# Shaping a minibinder for a MarR family regulator

The target is a bacterial DNA-binding transcriptional regulator of the MarR family.

Target sequence: MSTPQEDHEQVLQLAGELRILIGKLRRRLREEAHLGDVSMSQASVLSRLERDGPATASSLARAEGMRPQSMAATVQALTEARMVTGAPDPADGRQTILTLTDSCRAWIAASRAAREDWLARTIETRLAPAEVTELERAVALLNRLAQ

Starting binder sequence: QKPYNYSPKKVIKFLNDADEVFKANGGTLDEDQAISLVANAPDKYLTKENKEAVIKYLRSVFKKVDKINFKEFVYATYAALTRL

In silico complex, binder last:
Amino acid sequence: MSTPQEDHEQVLQLAGELRILIGKLRRRLREEAHLGDVSMSQASVLSRLERDGPATASSLARAEGMRPQSMAATVQALTEARMVTGAPDPADGRQTILTLTDSCRAWIAASRAAREDWLARTIETRLAPAEVTELERAVALLNRLAQ
Amino acid sequence: QKPYNYSPKKVIKFLNDADEVFKANGGTLDEDQAISLVANAPDKYLTKENKEAVIKYLRSVFKKVDKINFKEFVYATYAALTRL
Repeated sequence: MSTPQEDHEQVLQLAGELRILIGKLRRRLREEAHLGDVSMSQASVLSRLERDGPATASSLARAEGMRPQSMAATVQALTEARMVTGAPDPADGRQTILTLTDSCRAWIAASRAAREDWLARTIETRLAPAEVTELERAVALLNRLAQ
Repeated sequence: QKPYNYSPKKVIKFLNDADEVFKANGGTLDEDQAISLVANAPDKYLTKENKEAVIKYLRSVFKKVDKINFKEFVYATYAALTRL
């Protein structure tokens, strides 16, 4: 039977290992997404538009912690690539509401599907059925942590 | 298998051009039209390897249907390039 101090130290070690593992998995999944010529800043903006819906450049800059000039350059590049489109804000015609193009939404969906397909295949090839069951329990625990 | 090497920005430019072809043909293309569209894509947008992958995938799609719309064409393009 372990002591309270030993239990706390074990939890601290587990937290560190989880942080490292999450970083590894995120990096591997990004590689499977095959972002190609899309930069990390560009991908972050696209992800936010997909998740949160239409937005102005100024609200994106605030949300991403970017200077307005840097966000303007990012938005211009995405617009030139036809990943994003803008329309005047009906509430304030001086602002532009940015949205994803349909082609970009399709690319995001395919990228997500490729990451999930790789992960499913990796689970099937590297884990025994009993280990898959254990992984399901671990995912449930991780979801409770992320709430 | 790994996804093919492709440029999302260049593929999107190709797909914008393809949308105009779909619109000019009432919104759908048959197999010959869809394959021709990919084969004739500028090399700066789709590499030869990209074209071969998409064409192979389209042929499998057309075993089951006679025509596809633009949304189905977009899906097929990315499914082929990501090897779904």

All structures and binding outcomes here are computed predictions, not measurements.

## The N-terminal loop and helix 1

Problem: What does Y6R + I12L, in the binder's N-terminal loop and helix 1, do to the starting design?

Solution: Predicted affinity is about the same, and the start remains the running best. Y6 rests against target H34 and W107 and hydrogen-bonds to the latter, whereas arginine finds no lasting partner. The binder shifts, however, bringing its V11, L12 and L15 onto target W107, and this nonpolar packing may offset the loss.

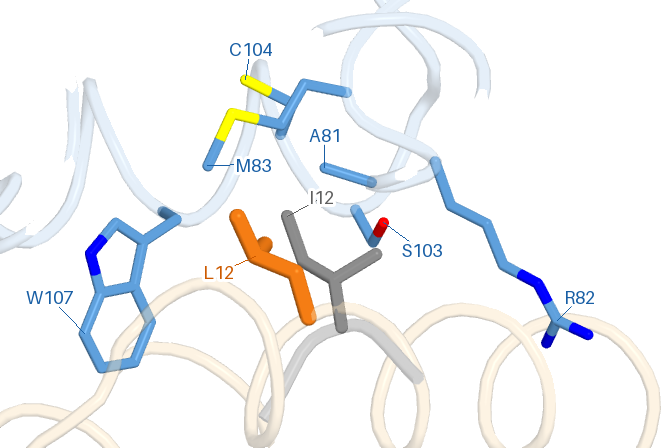
I12L near target M83, S103 and W107, with the old side chain gray, the new one orange and target residues blue. Throughout, dashed lines are the polar contacts of just the one model drawn; only those that persist from model to model count as bonds in the text.

Problem: How does the helix 1 replacement N16Y fare?

Solution: It leaves predicted affinity essentially unchanged and is not kept. Tyrosine lies against target R82 just as asparagine does. Binder K13 gains a contact with target A81, but the larger ring itself reaches nothing new.

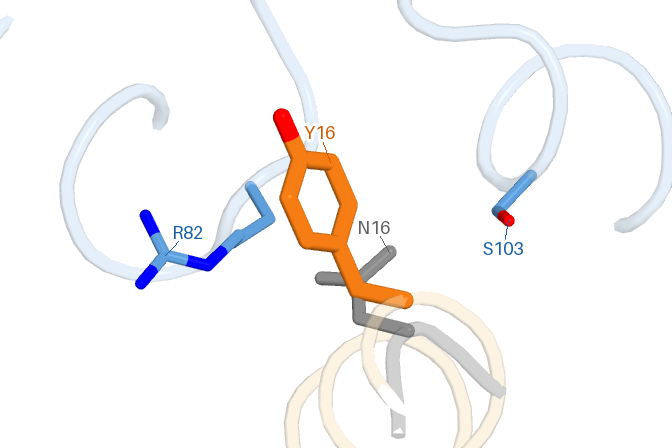
N16Y beside target R82 and S103.

Problem: What happens when I12A shortens a side chain on the same helix?

Solution: Predicted affinity holds about level, so the running best stands. Isoleucine sits against target R82, M83, S103 and C104, a patch that alanine only grazes. Small contact gains and losses elsewhere do not clearly explain why this is tolerated.

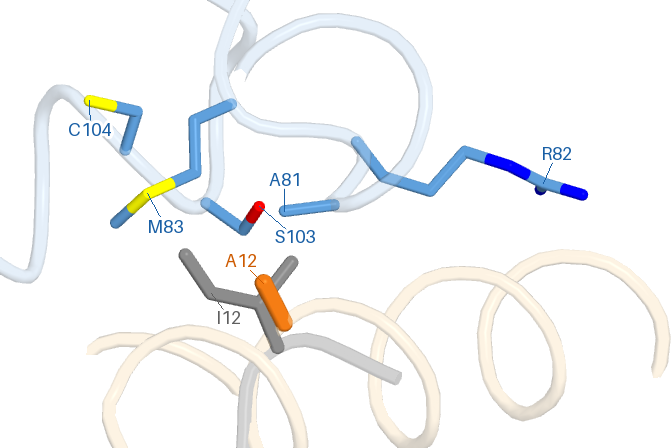
I12A among target A81, R82, M83, S103 and C104.

Problem: What follows from Y4V in the N-terminal loop?

Solution: Predicted affinity increases greatly, and this variant becomes the running best. Y4 only brushes target H34, and valine has no consistent target contact, so the benefit is probably indirect. The binder repositions, placing its V11 and I12 on target W107 and its K13 on target A81, while Y6 loses its hydrogen bond to target W107. Removing the ring may let helix 1 settle more favorably.

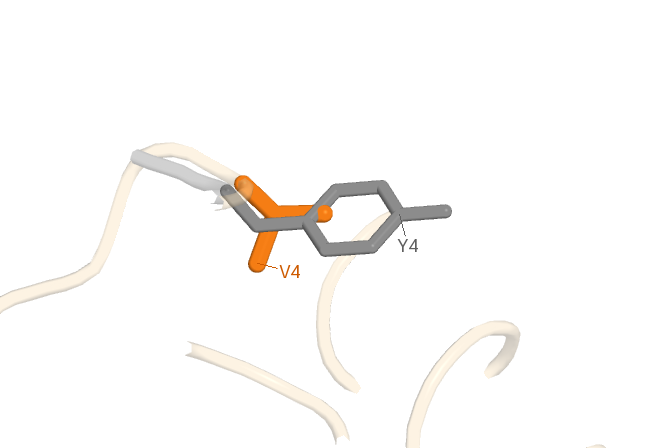
Y4V, with the old binder laid onto the new pose and no target residue close enough to draw.

Problem: With V4 in place, what is the effect of the loop replacement S7H?

Solution: It is expected to reduce affinity sharply, and S7 stays. The serine hydrogen-bonds to target D37, whereas histidine merely leans against it. The binder also shifts, and its V11 and I12 leave target W107. A small hydroxyl seems to suit this aspartate better than a bulky ring does.

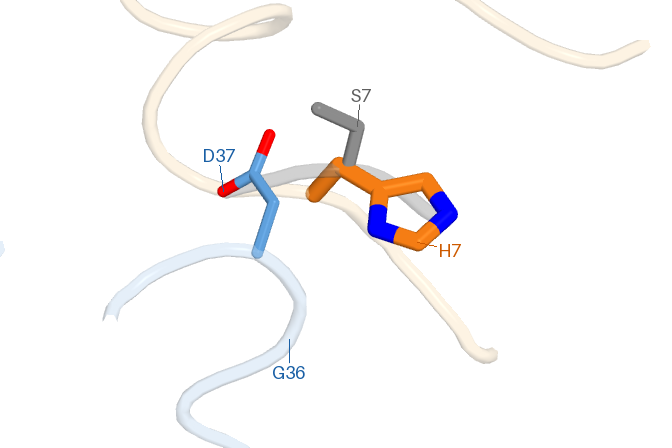
S7H next to target G36 and D37.

## Helices 1 and 4 around target W107

Problem: How does D19E + Y78N, spanning binder helices 1 and 4, compare with the running best?

Solution: Predicted affinity increases, and both replacements are carried forward. N78 keeps the tyrosine's contacts with target W107 and A110 and adds a hydrogen bond to target S111. Elsewhere, binder Q1 and P3 reach target R30. E19, like the aspartate before it, holds a negative charge near negatively charged target D102. The contacts make N78 the likelier contributor, but this trial cannot separate the two.

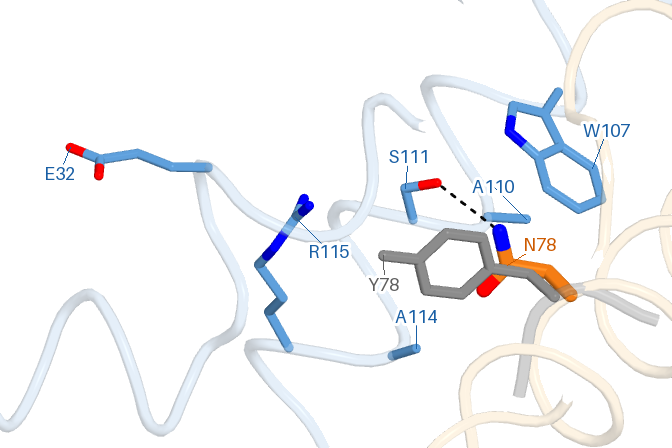
Y78N with target W107, A110, S111 and A114.

Problem: What does V74D do on helix 4?

Solution: Predicted affinity decreases steeply, and the replacement is dropped. V74 fits against the nonpolar side chains of target A106 and W107. The variant cannot be placed reliably on the target, so its contacts are unknown, but pulling a carboxylate out of water onto such a surface would plausibly be costly.

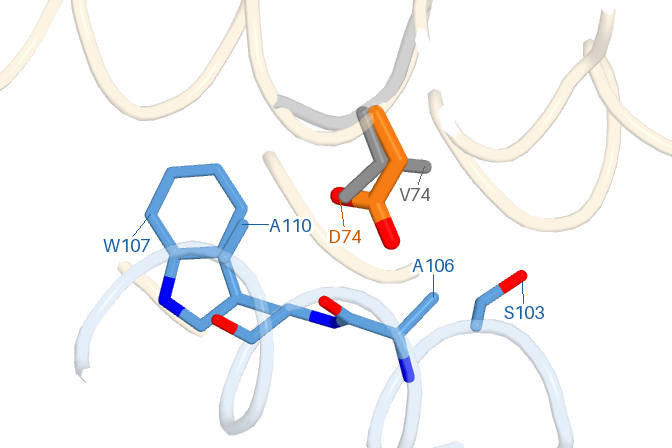
V74D laid onto the earlier design's pose, near target S103, A106, W107 and A110.

Problem: What comes of I12M + N78Y, which alters helix 1 and returns tyrosine to helix 4?

Solution: The pair is expected to reduce affinity greatly and is set aside. M12 retains the isoleucine's partners and adds target C104. Y78 still meets target W107 and A110 but lacks the hydrogen bond to S111, and binder Q1 and P3 leave target R30. The missing bond is a reasonable suspect, although methionine may share the blame.

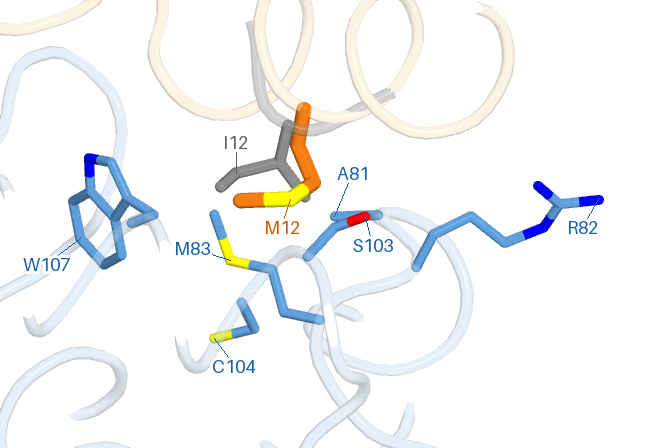
I12M among target M83, S103, C104 and W107.

Problem: How does L15M + N78H, on the same two helices, fare?

Solution: Predicted affinity decreases, leaving the running best as it is. M15 preserves a backbone hydrogen bond to target S103 but gives up the leucine's contact with target W107. H78 touches target S111 without hydrogen-bonding to it, which suggests that polarity alone cannot reproduce asparagine's geometry. Either replacement could account for the decline.

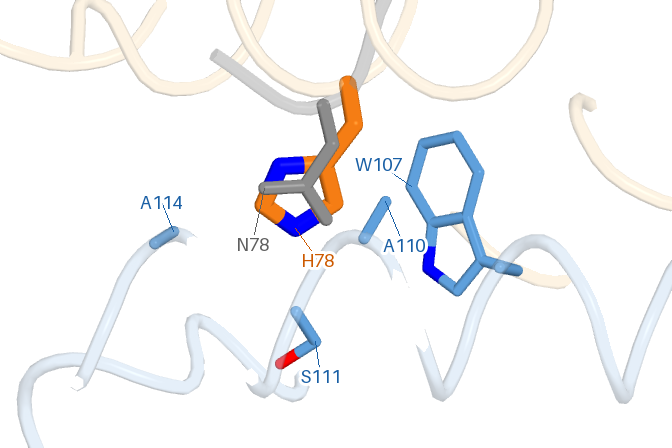
N78H facing target W107, A110, S111 and A114.

Problem: What if V74Q puts a neutral, polar side chain on helix 4?

Solution: This is expected to reduce affinity, so V74 is retained. Glutamine contacts target A106 but not W107, and the binder moves, separating its Q1 and P3 from target R30. Together with V74D, the result suggests that this position prefers a compact hydrophobic residue and tolerates a negative charge less than an amide.

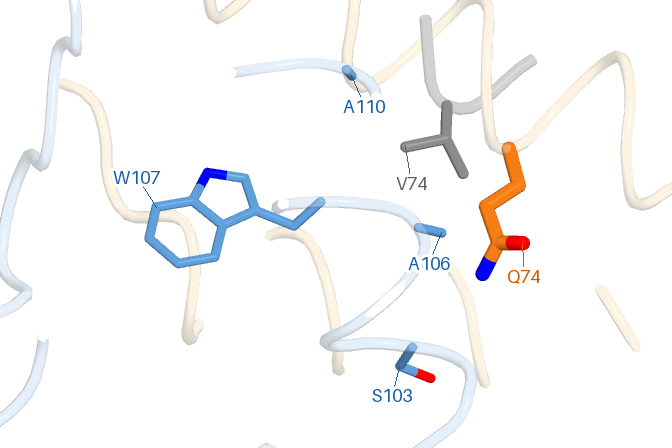
V74Q near target S103, A106, W107 and A110.

## The binder's N-terminus and target R30

Problem: What is the result of K2G, near the tip of the loop?

Solution: Predicted affinity decreases, and K2 stays. The lysine only skims target R30, and glycine makes no stable contact, yet neighboring binder P3 also loses its hold on R30. Glycine allows more backbone motion, so it may loosen the segment that positions the proline.

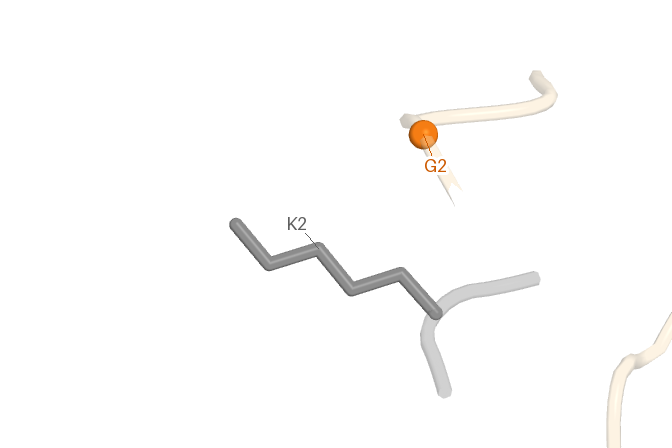
K2G, with the old binder laid onto the new pose and no target residue near enough to show.

Problem: What about P3Y, one position along?

Solution: The replacement is expected to reduce affinity and is not adopted. Proline rests on target R30, while tyrosine makes only a glancing contact with target H34. The backbone hydrogen bond from binder Q1 to R30 disappears too. New interactions, including a salt bridge between binder R83 and target D117, apparently fail to compensate. Proline's rigid ring may help keep the N-terminus in place.

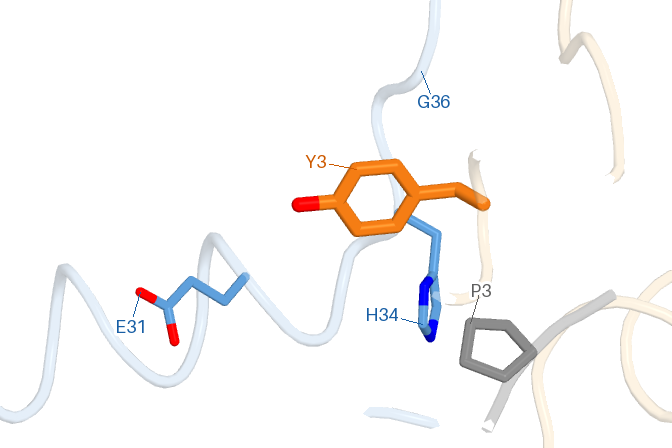
P3Y near target E31, H34 and G36, with the old binder laid onto the new pose.

## Helix 4 and the N-terminal loop

Problem: How does the design respond to A79L on helix 4?

Solution: A79L is expected to enhance affinity and joins the running best. Alanine has no regular target partner, but the longer leucine reaches target A114, a natural match between nonpolar groups. Binder P3 and Y6 also settle against target A33, with Y6 hydrogen-bonding to its backbone, so the benefit may extend beyond the leucine's own contact.

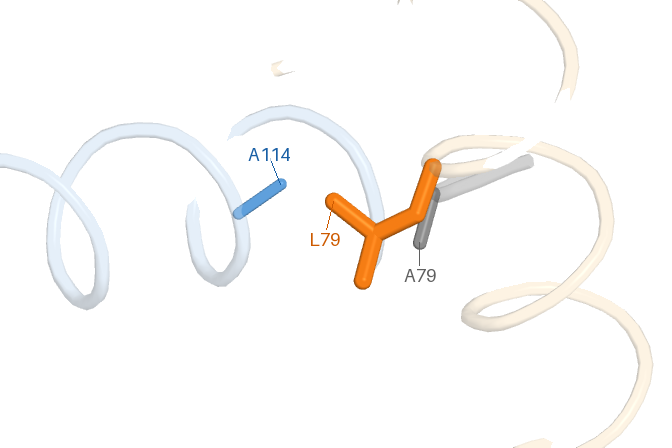
A79L beside target A114.

Problem: What does E19H + N78I, on helices 1 and 4, bring?

Solution: Predicted affinity decreases markedly, and neither replacement is kept. H19 removes the like-charge pairing with target D102 and lies against that residue, which looks harmless. I78, however, cannot form the side-chain hydrogen bonds that N78 now makes to target H34 and S111. Their loss probably matters, though the effect of H19 alone is unknown.

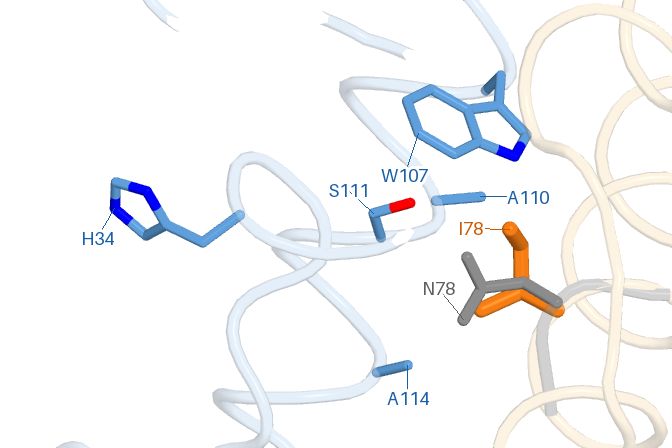
N78I among target H34, W107, A110, S111 and A114.

Problem: Back in the loop, how does Y6Q fare?

Solution: It is expected to reduce affinity substantially, so Y6 remains. Tyrosine spans target A33 and W107 and hydrogen-bonds to the A33 backbone. Glutamine maintains none of this, and binder Q1 and P3 lose target R30 as well. The earlier tolerance of Y6R came with I12L and a different pose, so the ring's value appears to depend on its setting.

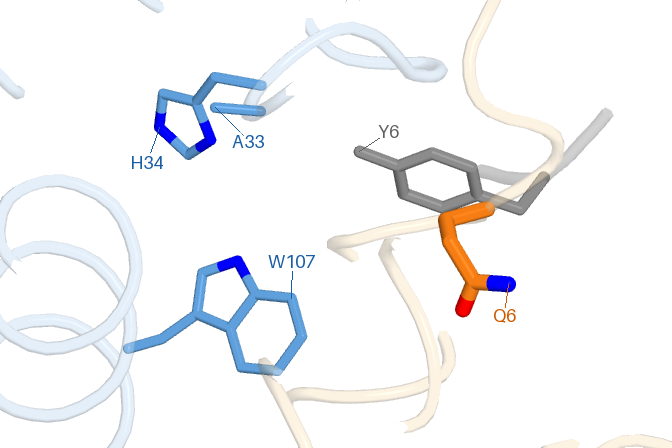
Y6Q near target A33, H34 and W107.

Problem: What does N78L do by itself on helix 4?

Solution: Predicted affinity decreases by a wide margin, and N78 is retained. Leucine is close to asparagine in shape and touches target W107, A110 and S111, but the hydrogen bonds to target H34 and S111 vanish. Because this replacement comes alone, it is the clearest evidence that the amide supplies something nonpolar bulk cannot.

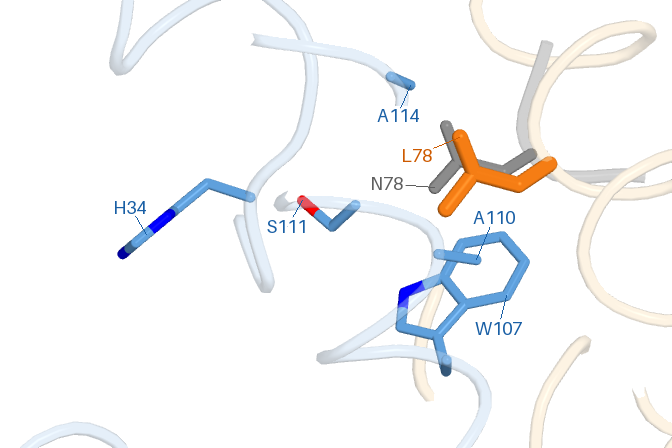
N78L with target H34, W107, A110, S111 and A114.

Problem: What happens when S7T adds a methyl group in the N-terminal loop?

Solution: S7T is expected to reduce affinity strongly, and the running best is unchanged. Threonine has a hydroxyl, yet it touches target D37 without forming serine's hydrogen bond. Binder Q1 and P3 also let go of target R30. As with histidine, the extra bulk may prevent the geometry that the bond requires.

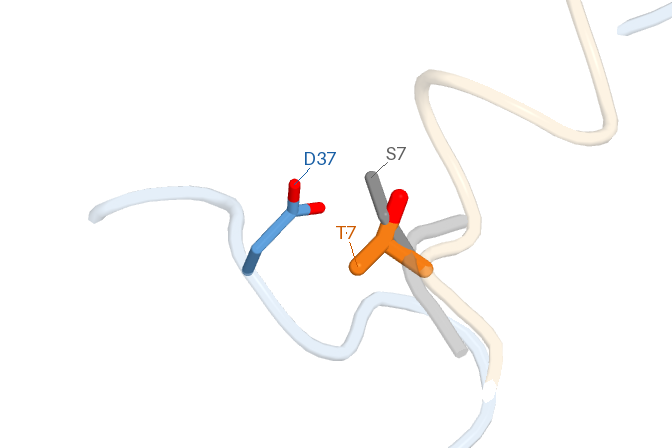
S7T beside target D37.

## The whole interface

The best design overall carries Y4V + D19E + Y78N + A79L, and its predicted affinity is far higher than that of the start.

Final binder sequence: QKPVNYSPKKVIKFLNDAEEVFKANGGTLDEDQAISLVANAPDKYLTKENKEAVIKYLRSVFKKVDKINFKEFVYATNLALTRL

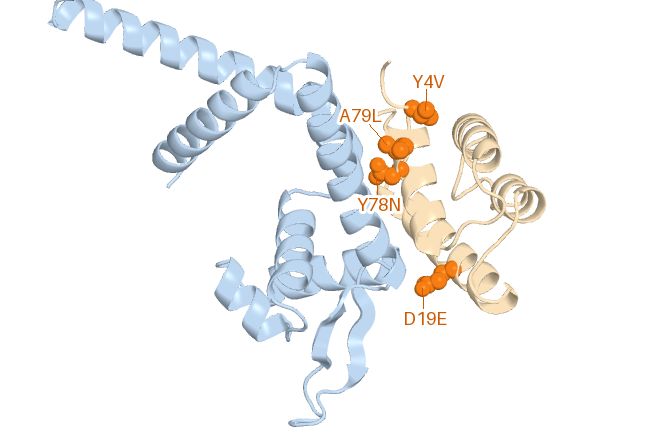
The final complex, with the target pale blue, the binder pale orange and side chains that differ from the start as orange spheres.

The predictions favor a binder that surrounds target W107 with hydrophobic and aromatic side chains, here Y6, V11, I12, L15 and V74, and extends a leucine from position 79 to target A114. They also favor small, well-placed polar groups: serine at binder position 7 for target D37, and asparagine at 78 for target H34 and S111. Binder K9 and Y75 hydrogen-bond to target Q42 and D117, respectively, and binder D17 forms a salt bridge with target R82, although no trial tests these positions.

At the binder's N-terminus, the models prefer lysine at 2, proline at 3 against target R30, and valine over tyrosine at 4. Positions 12 and 16 appear more forgiving, at least in the starting design. For higher predicted affinity, avoid glycine at 2, a larger residue at 7, a polar or acidic residue at 74, an aromatic or aliphatic substitute for N78, and loss of the Y6 ring once it bridges target A33 and W107.